Variants of a minibinder against Paenibacillus FliW

The target was the flagellar assembly factor FliW from Paenibacillus.

Target sequence: MIVETAQFGQIEVPDERIFSFEKGIPGFESHTRFAVIELQEGPFAYLQSLEDSHIALLITEPFMFYKDYEFDLPESVVEEMNIESDLMIRNIVTLNVKPEQCTINLLAPLVFNIANKRGRQVILHSSDYKSRHPLWPERESSSQIEGAGE

Starting binder: QIIINQEPDLLESFESKGYSEEEAEQLLEKIIDKLLELIVERLKIGDFTEEMSKSFENLYKELGVPYN

A model of the two together, with the target as the first chain:
């Protein structure tokens, strides 16, 4: 499929990379079809609206930054999206002019069903995750252990 | 308009310099591409080097945007 993008012009995207967000995304509820455009290197992609070439969200694989990131999907979401086994998890990134101040929305992952090409942003209401986690938590450069003896 | 969450101070800097909306978006895209490149390199190396910082500062100088 040929996709119009403000950033890259016209690009060809395989149909397997076109996802339907029937409920939209909060803030973009009228946008129900998106292309996942993977960047050449690293874990980043753009979630490009098919309805508006000027709307694209930066997304990434959260496990590259937070290895312990995990959550349970509500049963209603699993059933509504017809999720079986092949899903992809991505999270929206907010960039900052200082790389160390970039953030990731761990509270509301994007869930993609690879088999039926359905996508949904799921808010993890019962989790302790935040919508603005540092992309890299500030840490001592020496990789010190922070455990208080436990 | 491209909706990539970006630092508001940078957008205000472009507007104060008189760039058109389209010009400001193109400048932001170049900065974003460089940020993503640096993030990927940091993932590979596990740290942020002075050469990476200098490369990023040089981009800001090339674009005519104060780096702070």
């Amino acid at each position: 499929m040929i996709v119009e993008t403000a950033q890259f012009g016209q690009i060809e995207v395989p149909d397997e990379r076109i996802f339907s967000f029937e409920k939209g995304i909060p803030g973009f509820e009228s946008h129900t079809r998106f292309a996942v455009i993977e960047l050449q290197e690293g874990p980043f992609a753009y979630l490009q609206s098919l309805e508006d070439s000027h709307i694209a969200l930066l997304i990434t694989e959260p496990f590259m930054f937070y290895k312990d990131y995990e959550f349970d999907l509500p049963e209603s979401v699993v059933e509504e999206m017809n999720i079986e086994s092949d899903l992809m998890i991505r999270n929206i990134v907010t960039l900052n002019v200082k790389p160390e101040q970039c953030t990731i929305n761990l509270l509301a992952p994007l869930v993609f069903n690879i088999a039926n090409k359905r996508g949904r942003q799921v808010i993890l209401h019962s989790s302790d995750y935040k919508s603005r986690h540092p992309l890299w938590p500030e840490r001592e450069s020496s990789s010190q252990i922070e455990g208080a003896g436990e | 308009q491209i909706i990539i969450n970006q630092e508001p101070d940078l957008l205000e800097s472009f507007e104060s310099k008189g760039y058109s909306e389209e010009e400001a978006e193109q400048l932001l895209e170049k900065i974003i591409d460089k940020l993503l490149e640096l993030i990927v390199e940091r993932l590979k190396i596990g740290d942020f080097t002075e050469e990476m910082s200098k490369s990023f500062e040089n981009l800001y100088k090339e674009l005519g945007v104060p780096y702070n």

All structures and binding outcomes here were predicted from modelled interfaces, not measured.

The first mutant changed the binder from I to Y at position 2, I to V at 32 and I to Y at 39. The starting design, the initial reference, had no reliable placement on FliW, so these isoleucines had no assignable contacts. The combination was predicted to be neutral. It could not be placed either and was not kept.

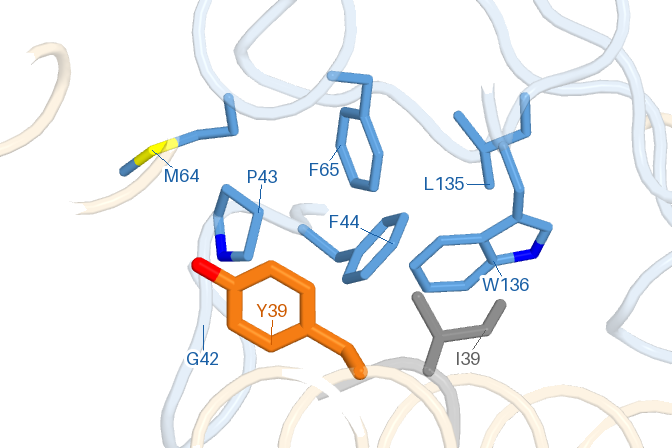
I to Y at position 39 near target F44, F65 and W136, with the old side chain gray, the new one orange and target residues blue. In every panel, a dashed line is a polar contact in that particular model; the text counts only contacts that most of the models share.

The second mutant combined V to K at position 40 with R to Y at 42, both in helix 2 and without known partners. It ranked about level with the reference, which stayed, and the binder still lacked a defined site.

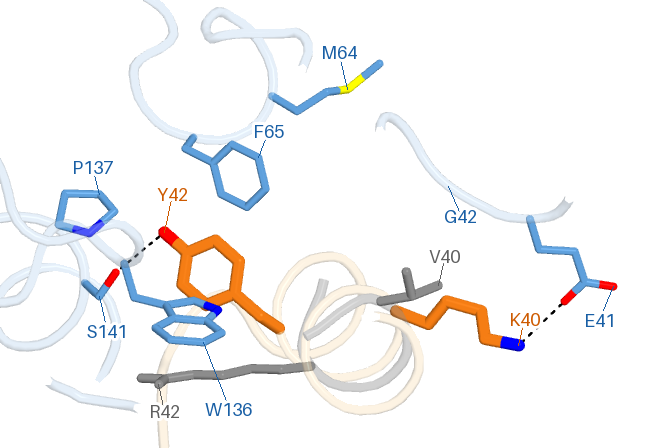
V to K at 40 and R to Y at 42, with target E41, F65 and W136.

Next came N to D at position 5, in the N-terminal loop, where the asparagine had no assignable contacts. The predicted gain was large, and this mutant became the reference. The binder now docked confidently, with D5 making a backbone-to-backbone hydrogen bond to target L95 and a salt bridge to target R132. Since the two side chains are close in size, the added charge probably anchored the loop.

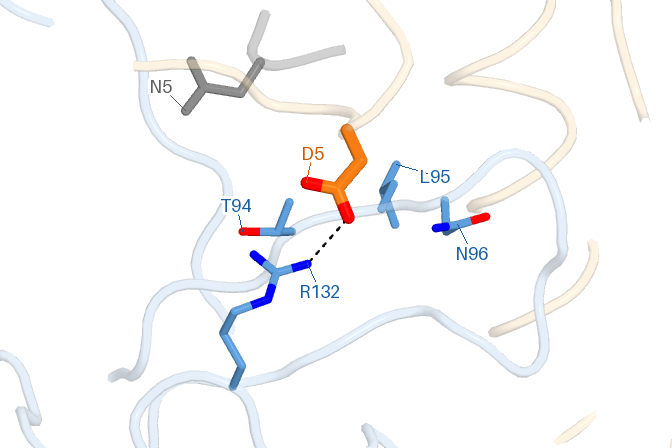
N to D at 5, superimposed beside target L95 and R132.

E to Q at position 25 was paired with L to S at 36. In helix 2, E25 had grazed target H54, while L36 had rested against target F44, L58 and L95. The mutant ranked far lower and had no dependable placement. A small polar serine would plausibly leave that hydrophobic patch uncovered, though neither mutation was tested alone.

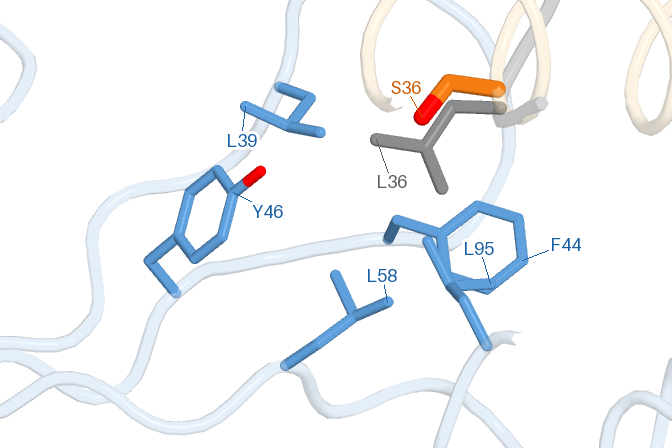
L to S at 36, superimposed beside target F44, L58 and L95.

Another mutant carried I to V at position 4 and L to V at 36. I4 had contacted target L95 and N96, and L36 the same hydrophobic patch. The modelled interface deteriorated sharply. The binder shifted, leaving V4 just reaching target A56 and V36 against target E41, and the salt bridge from binder D5 disappeared. The shorter side chains may have been unable to hold the original packing.

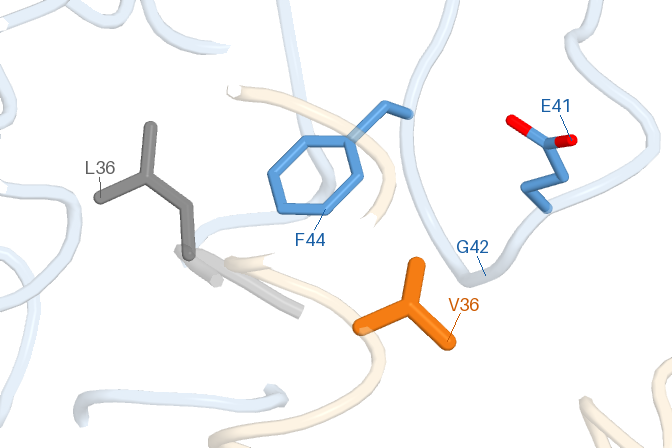
L to V at 36, superimposed beside target E41, G42 and F44.

I to R at position 4, D to I at 5 and I to V at 32 came together. I4 and D5 had held the loop against target L95, N96 and R132, and I32 had lightly touched target Y46 and L95. A large predicted loss followed. In the displaced binder, R4 had no stable partner, I5 lay on target F28 and V32 on target L95. Replacing the aspartate and adding a positive charge beside it probably unseated the loop.

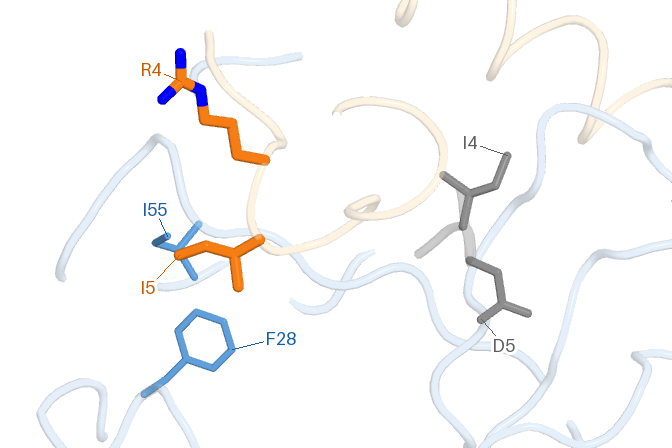
D to I at 5 and I to R at 4, superimposed beside target F28 and I55.

Q to V at position 6 replaced a glutamine that had lain against target N96 and V97, hydrogen bonding to the former and to the backbone of the latter. It was predicted to be strongly deleterious, and no reliable docking remained. Valine's side chain cannot form those bonds, which suggested that they helped fix the loop.

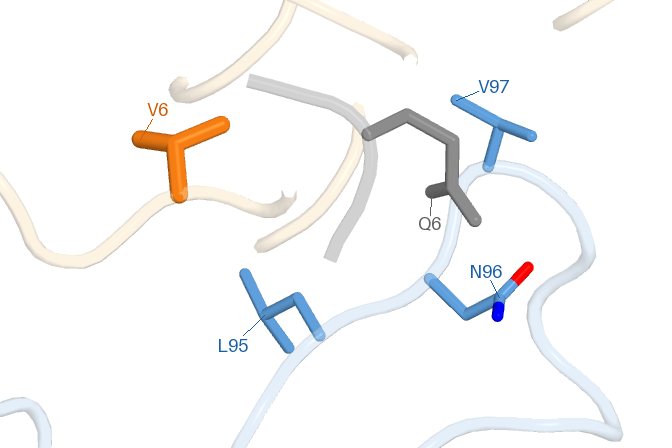
Q to V at 6, superimposed beside target L95, N96 and V97.

Q to G at position 1 accompanied D to I at 5. Q1 had touched target F28 and I55, and D5 had paired with target L95 and R132. This mutant ranked much lower. G1 made no lasting contact, I5 leaned on target L95 and N96, and binder I3 lost its backbone hydrogen bond to target L95. The new packing apparently could not make up for the missing salt bridge and other loop contacts.

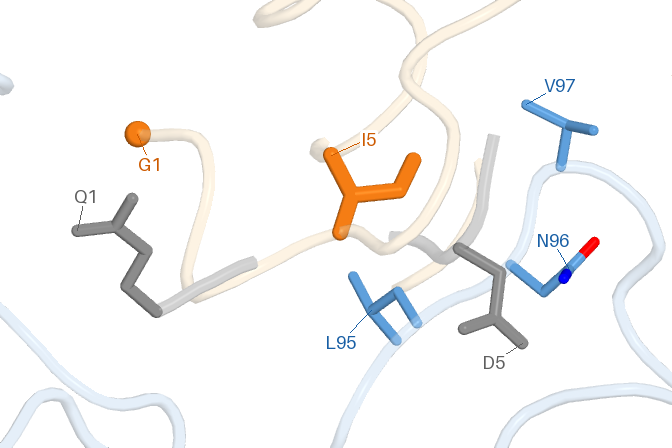
D to I at 5 and Q to G at 1, superimposed beside target L95, N96 and V97.

The next mutations were E to K at position 29 and D to Y at 47. E29, in helix 2, had lain against target Q7, and the loop residue D47 had no regular partner. The modelled interface improved, and both were carried into the new reference. K29 still met target Q7 and Y47 remained unengaged, while binder I32 settled onto target L95. The contacts did not clearly explain the gain.

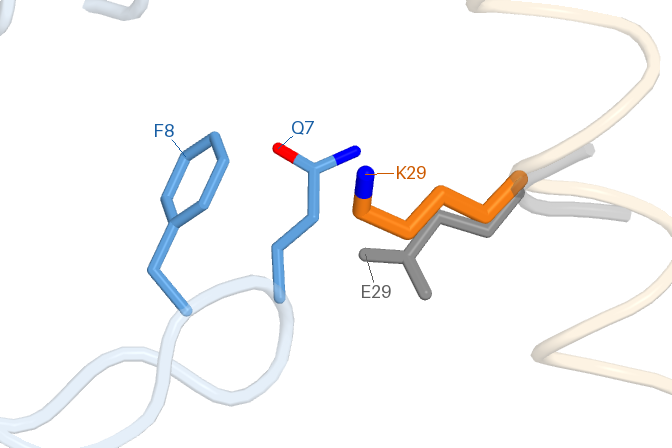
E to K at 29, with target Q7 and F8.

I to F at position 4 was combined with Y to F at 67. I4 had covered target L95, N96 and V97, and Y67, near the C terminus, had brushed target K98. The result was a predicted loss. F4 kept the same partners and F67 grazed target V97 and K98, but binder Q1 left target F28. A bulkier ring may have disturbed the N-terminal loop, although contacts were also gained and the cause remained uncertain.

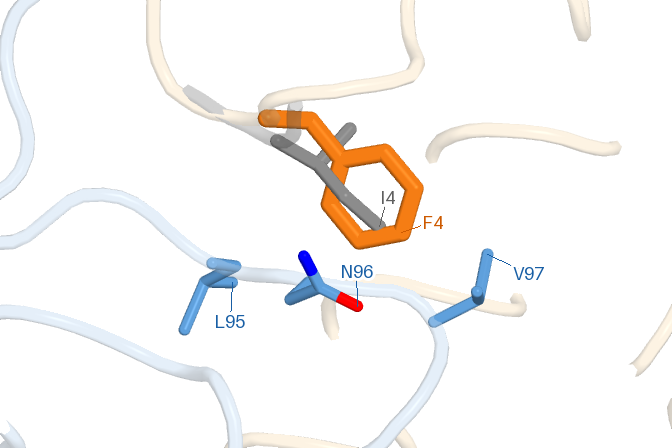
I to F at 4, with target L95, N96 and V97.

K to F at position 29 replaced the lysine lying against target Q7. The ranking hardly moved, and the reference was retained. F29 reached target A6 as well as Q7, and binder E25 and D33 gained hydrogen bonds to target H54 and Q7, respectively. Extra contacts did not guarantee a predicted benefit.

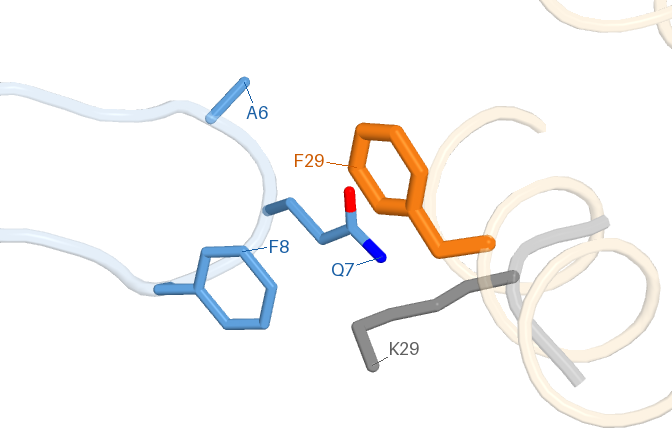
K to F at 29, with target A6, Q7 and F8.

A triple mutant had I to Y at position 39, L to Y at 43 and S to D at 53. I39 had nestled among target F44, F65, L135 and W136, and L43 against target P43, F65 and W136, whereas S53 had no consistent contact. The set was predicted to be deleterious. The binder shifted, with Y39 moving to target L95, P99 and C102 while keeping W136, and Y43 meeting target P43, M64 and F65. D53 formed a salt bridge with target R139. The tyrosines were possibly too large for the original arrangement.

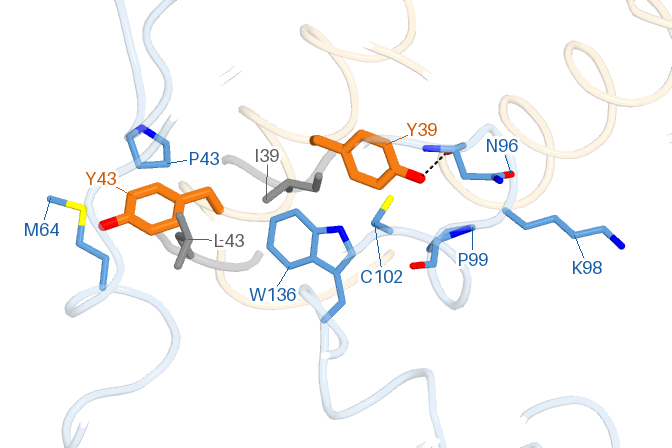
I to Y at 39 and L to Y at 43, with target P43, P99 and W136.

I to Q at position 4, K to L at 29 and L to N at 35 followed. I4 had contacted target L95 through V97, K29 target Q7, and L35 target L95 and P99. The mutant fell far below the reference and could not be positioned with confidence. Polar amides at 4 and 35 probably suited this largely nonpolar surface poorly.

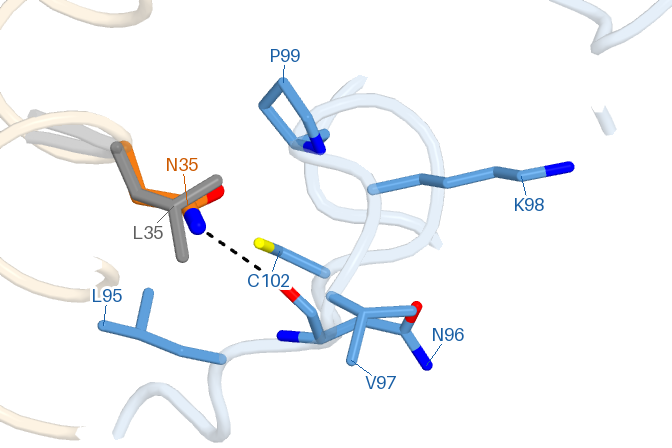
L to N at 35, with target L95, V97 and P99.

I to Y at position 39 was then joined by K to T at 44 and V to M at 65. I39 had sat in the target's aromatic cluster, K44 had formed a salt bridge with target E41, and V65 had touched target V97. The predicted loss was large, and the binder's position became uncertain. Crowding at 39 and removal of the charge pair were plausible causes that could not be separated.

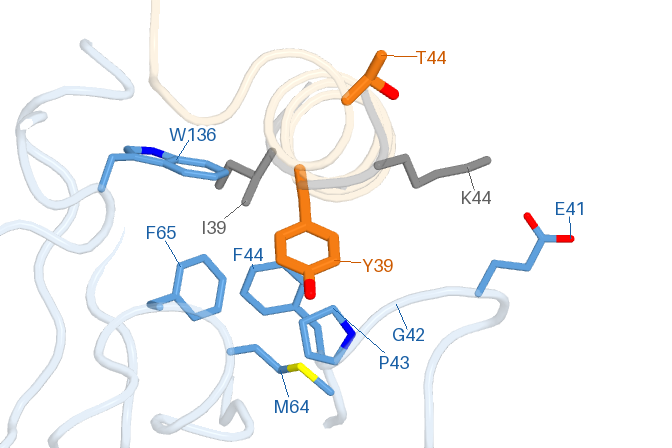
I to Y at 39 and K to T at 44, with target E41, F44 and W136.

L to S at position 10 altered a helix 1 residue that had only skimmed target V97. The mutant ranked far lower, with no trustworthy placement. So slight a contact did not explain this, and the leucine may instead have supported the binder's own fold.

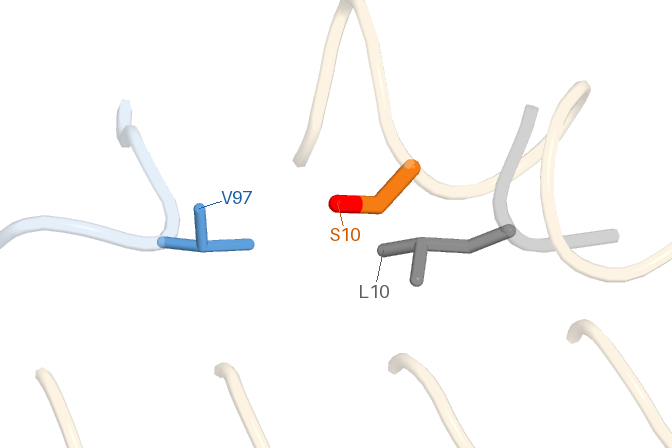
L to S at 10, with target V97.

K to Y at position 29 came with R to Y at 42, replacing residues that had rested on target Q7 and W136, respectively. The pair was predicted to be neutral and was not kept. Y29 spanned target A6 and Q7, and Y42 stayed on target W136. Binder E25 gained a hydrogen bond to target H54, but binder E41 approached target E41, so repulsion may have offset any benefit.

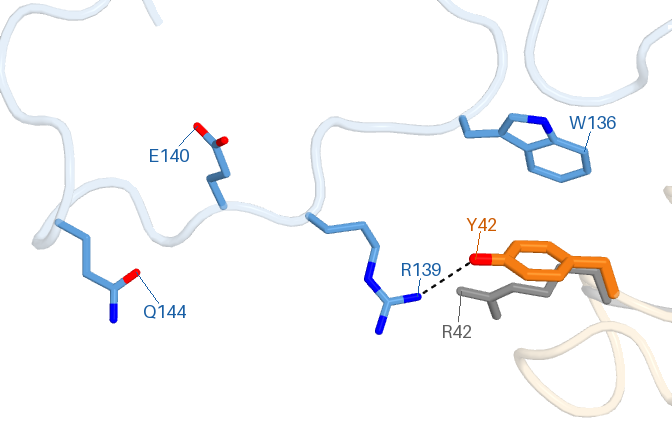
R to Y at 42, with target W136 and R139.

K to F at position 29 returned alongside S to Y at 53 and F to L at 56. K29 had touched target Q7, and in helix 3, S53 had been unengaged while F56 lay on target P99. The combination was predicted to be beneficial and became the reference. F29 contacted target A6 and Q7, Y53 just reached target P99 and E100, and L56 stayed on target P99. Because F29 alone had been neutral, the gain probably involved one or both helix 3 mutations.

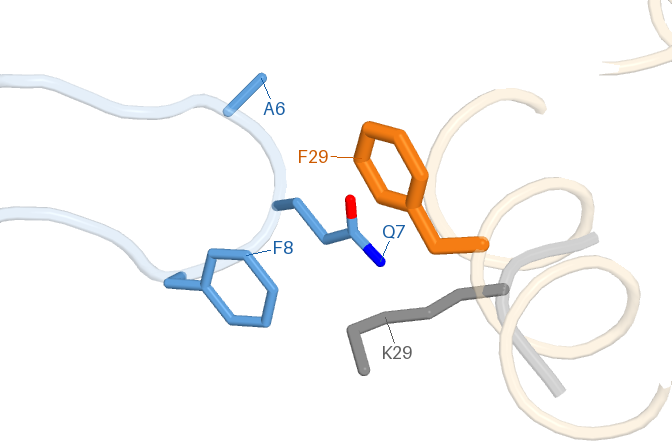
K to F at 29, beside target A6, Q7 and F8.

D to I at position 5 was tested with D to E at 9 and F to L at 29. D5 had engaged target T94, L95 and R132, D9 had no persistent partner, and F29 had covered target A6 and Q7. The modelled interface deteriorated. Contacts at 9 and 29 were unchanged, but I5 lay against target L95 and N96 without the salt bridge or backbone hydrogen bond, the likeliest source of the loss.

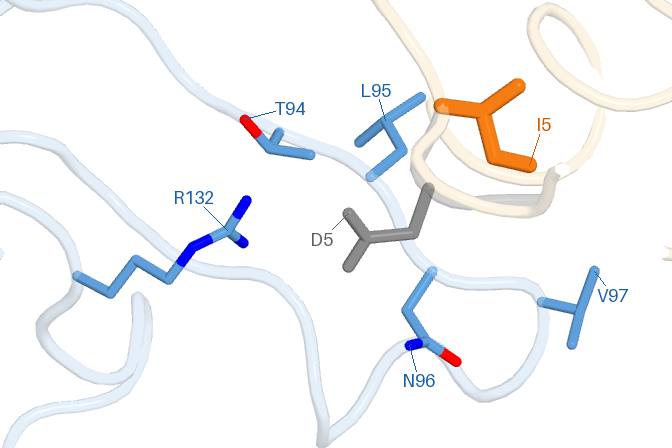
D to I at 5, with target T94, L95, N96 and R132.

I to L at position 4 and R to N at 42 replaced residues that had contacted target L95 through V97 and target W136, respectively. The ranking was essentially unchanged, and the reference stood. Both new residues kept those partners, suggesting that leucine could stand in at 4 and that position 42 did not need a charge.

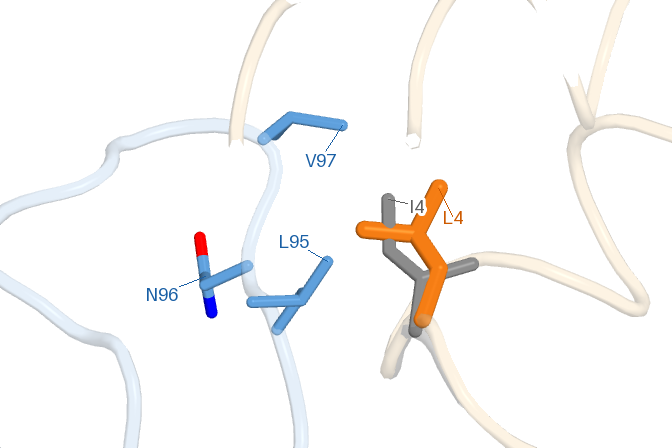
I to L at 4, with target L95, N96 and V97.

The best design overall carried N to D at position 5, E to F at 29, D to Y at 47, S to Y at 53 and F to L at 56. It ranked far higher than the start and had a confidently predicted interface.

Final binder: QIIIDQEPDLLESFESKGYSEEEAEQLLFKIIDKLLELIVERLKIGYFTEEMYKSLENLYKELGVPYN

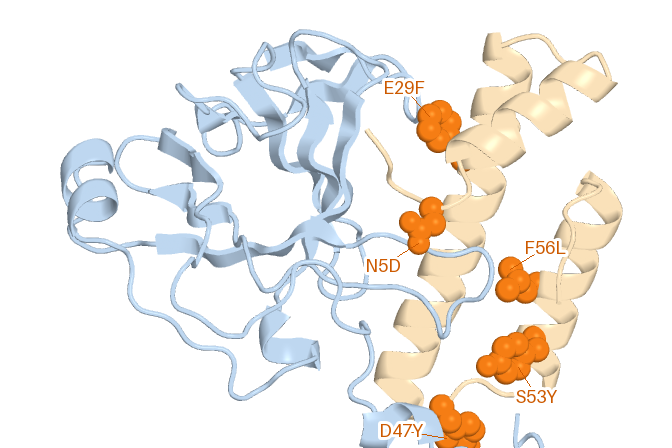
The final complex, with the target pale blue, the binder pale orange and side chains differing from the start as orange spheres.

The predictions favored an N-terminal loop laid along target L95 to V97, with backbone hydrogen bonds from binder I3 and D5. Aspartate at 5, facing target R132, and a hydrogen-bonding glutamine at 6 had the clearest support, each from a single mutation. Position 4 suited isoleucine or leucine. In helix 2, the preferred designs kept aliphatic residues at 35, 36, 39 and 43 against the hydrophobic surface around target F44, L95, P99 and W136, and lysine at 44 opposite target E41, though this evidence came from combined mutations.

Positions 29 and 42 were more permissive, and binder Y47, Y53 and L56 were favored only as parts of combinations. The predictions argued against replacing the polar residues at 5 and 6 with hydrophobic ones or giving up leucine at 10, and, less directly, against smaller or polar residues at 4, 35 and 36 and bulky tyrosines at 39 and 43.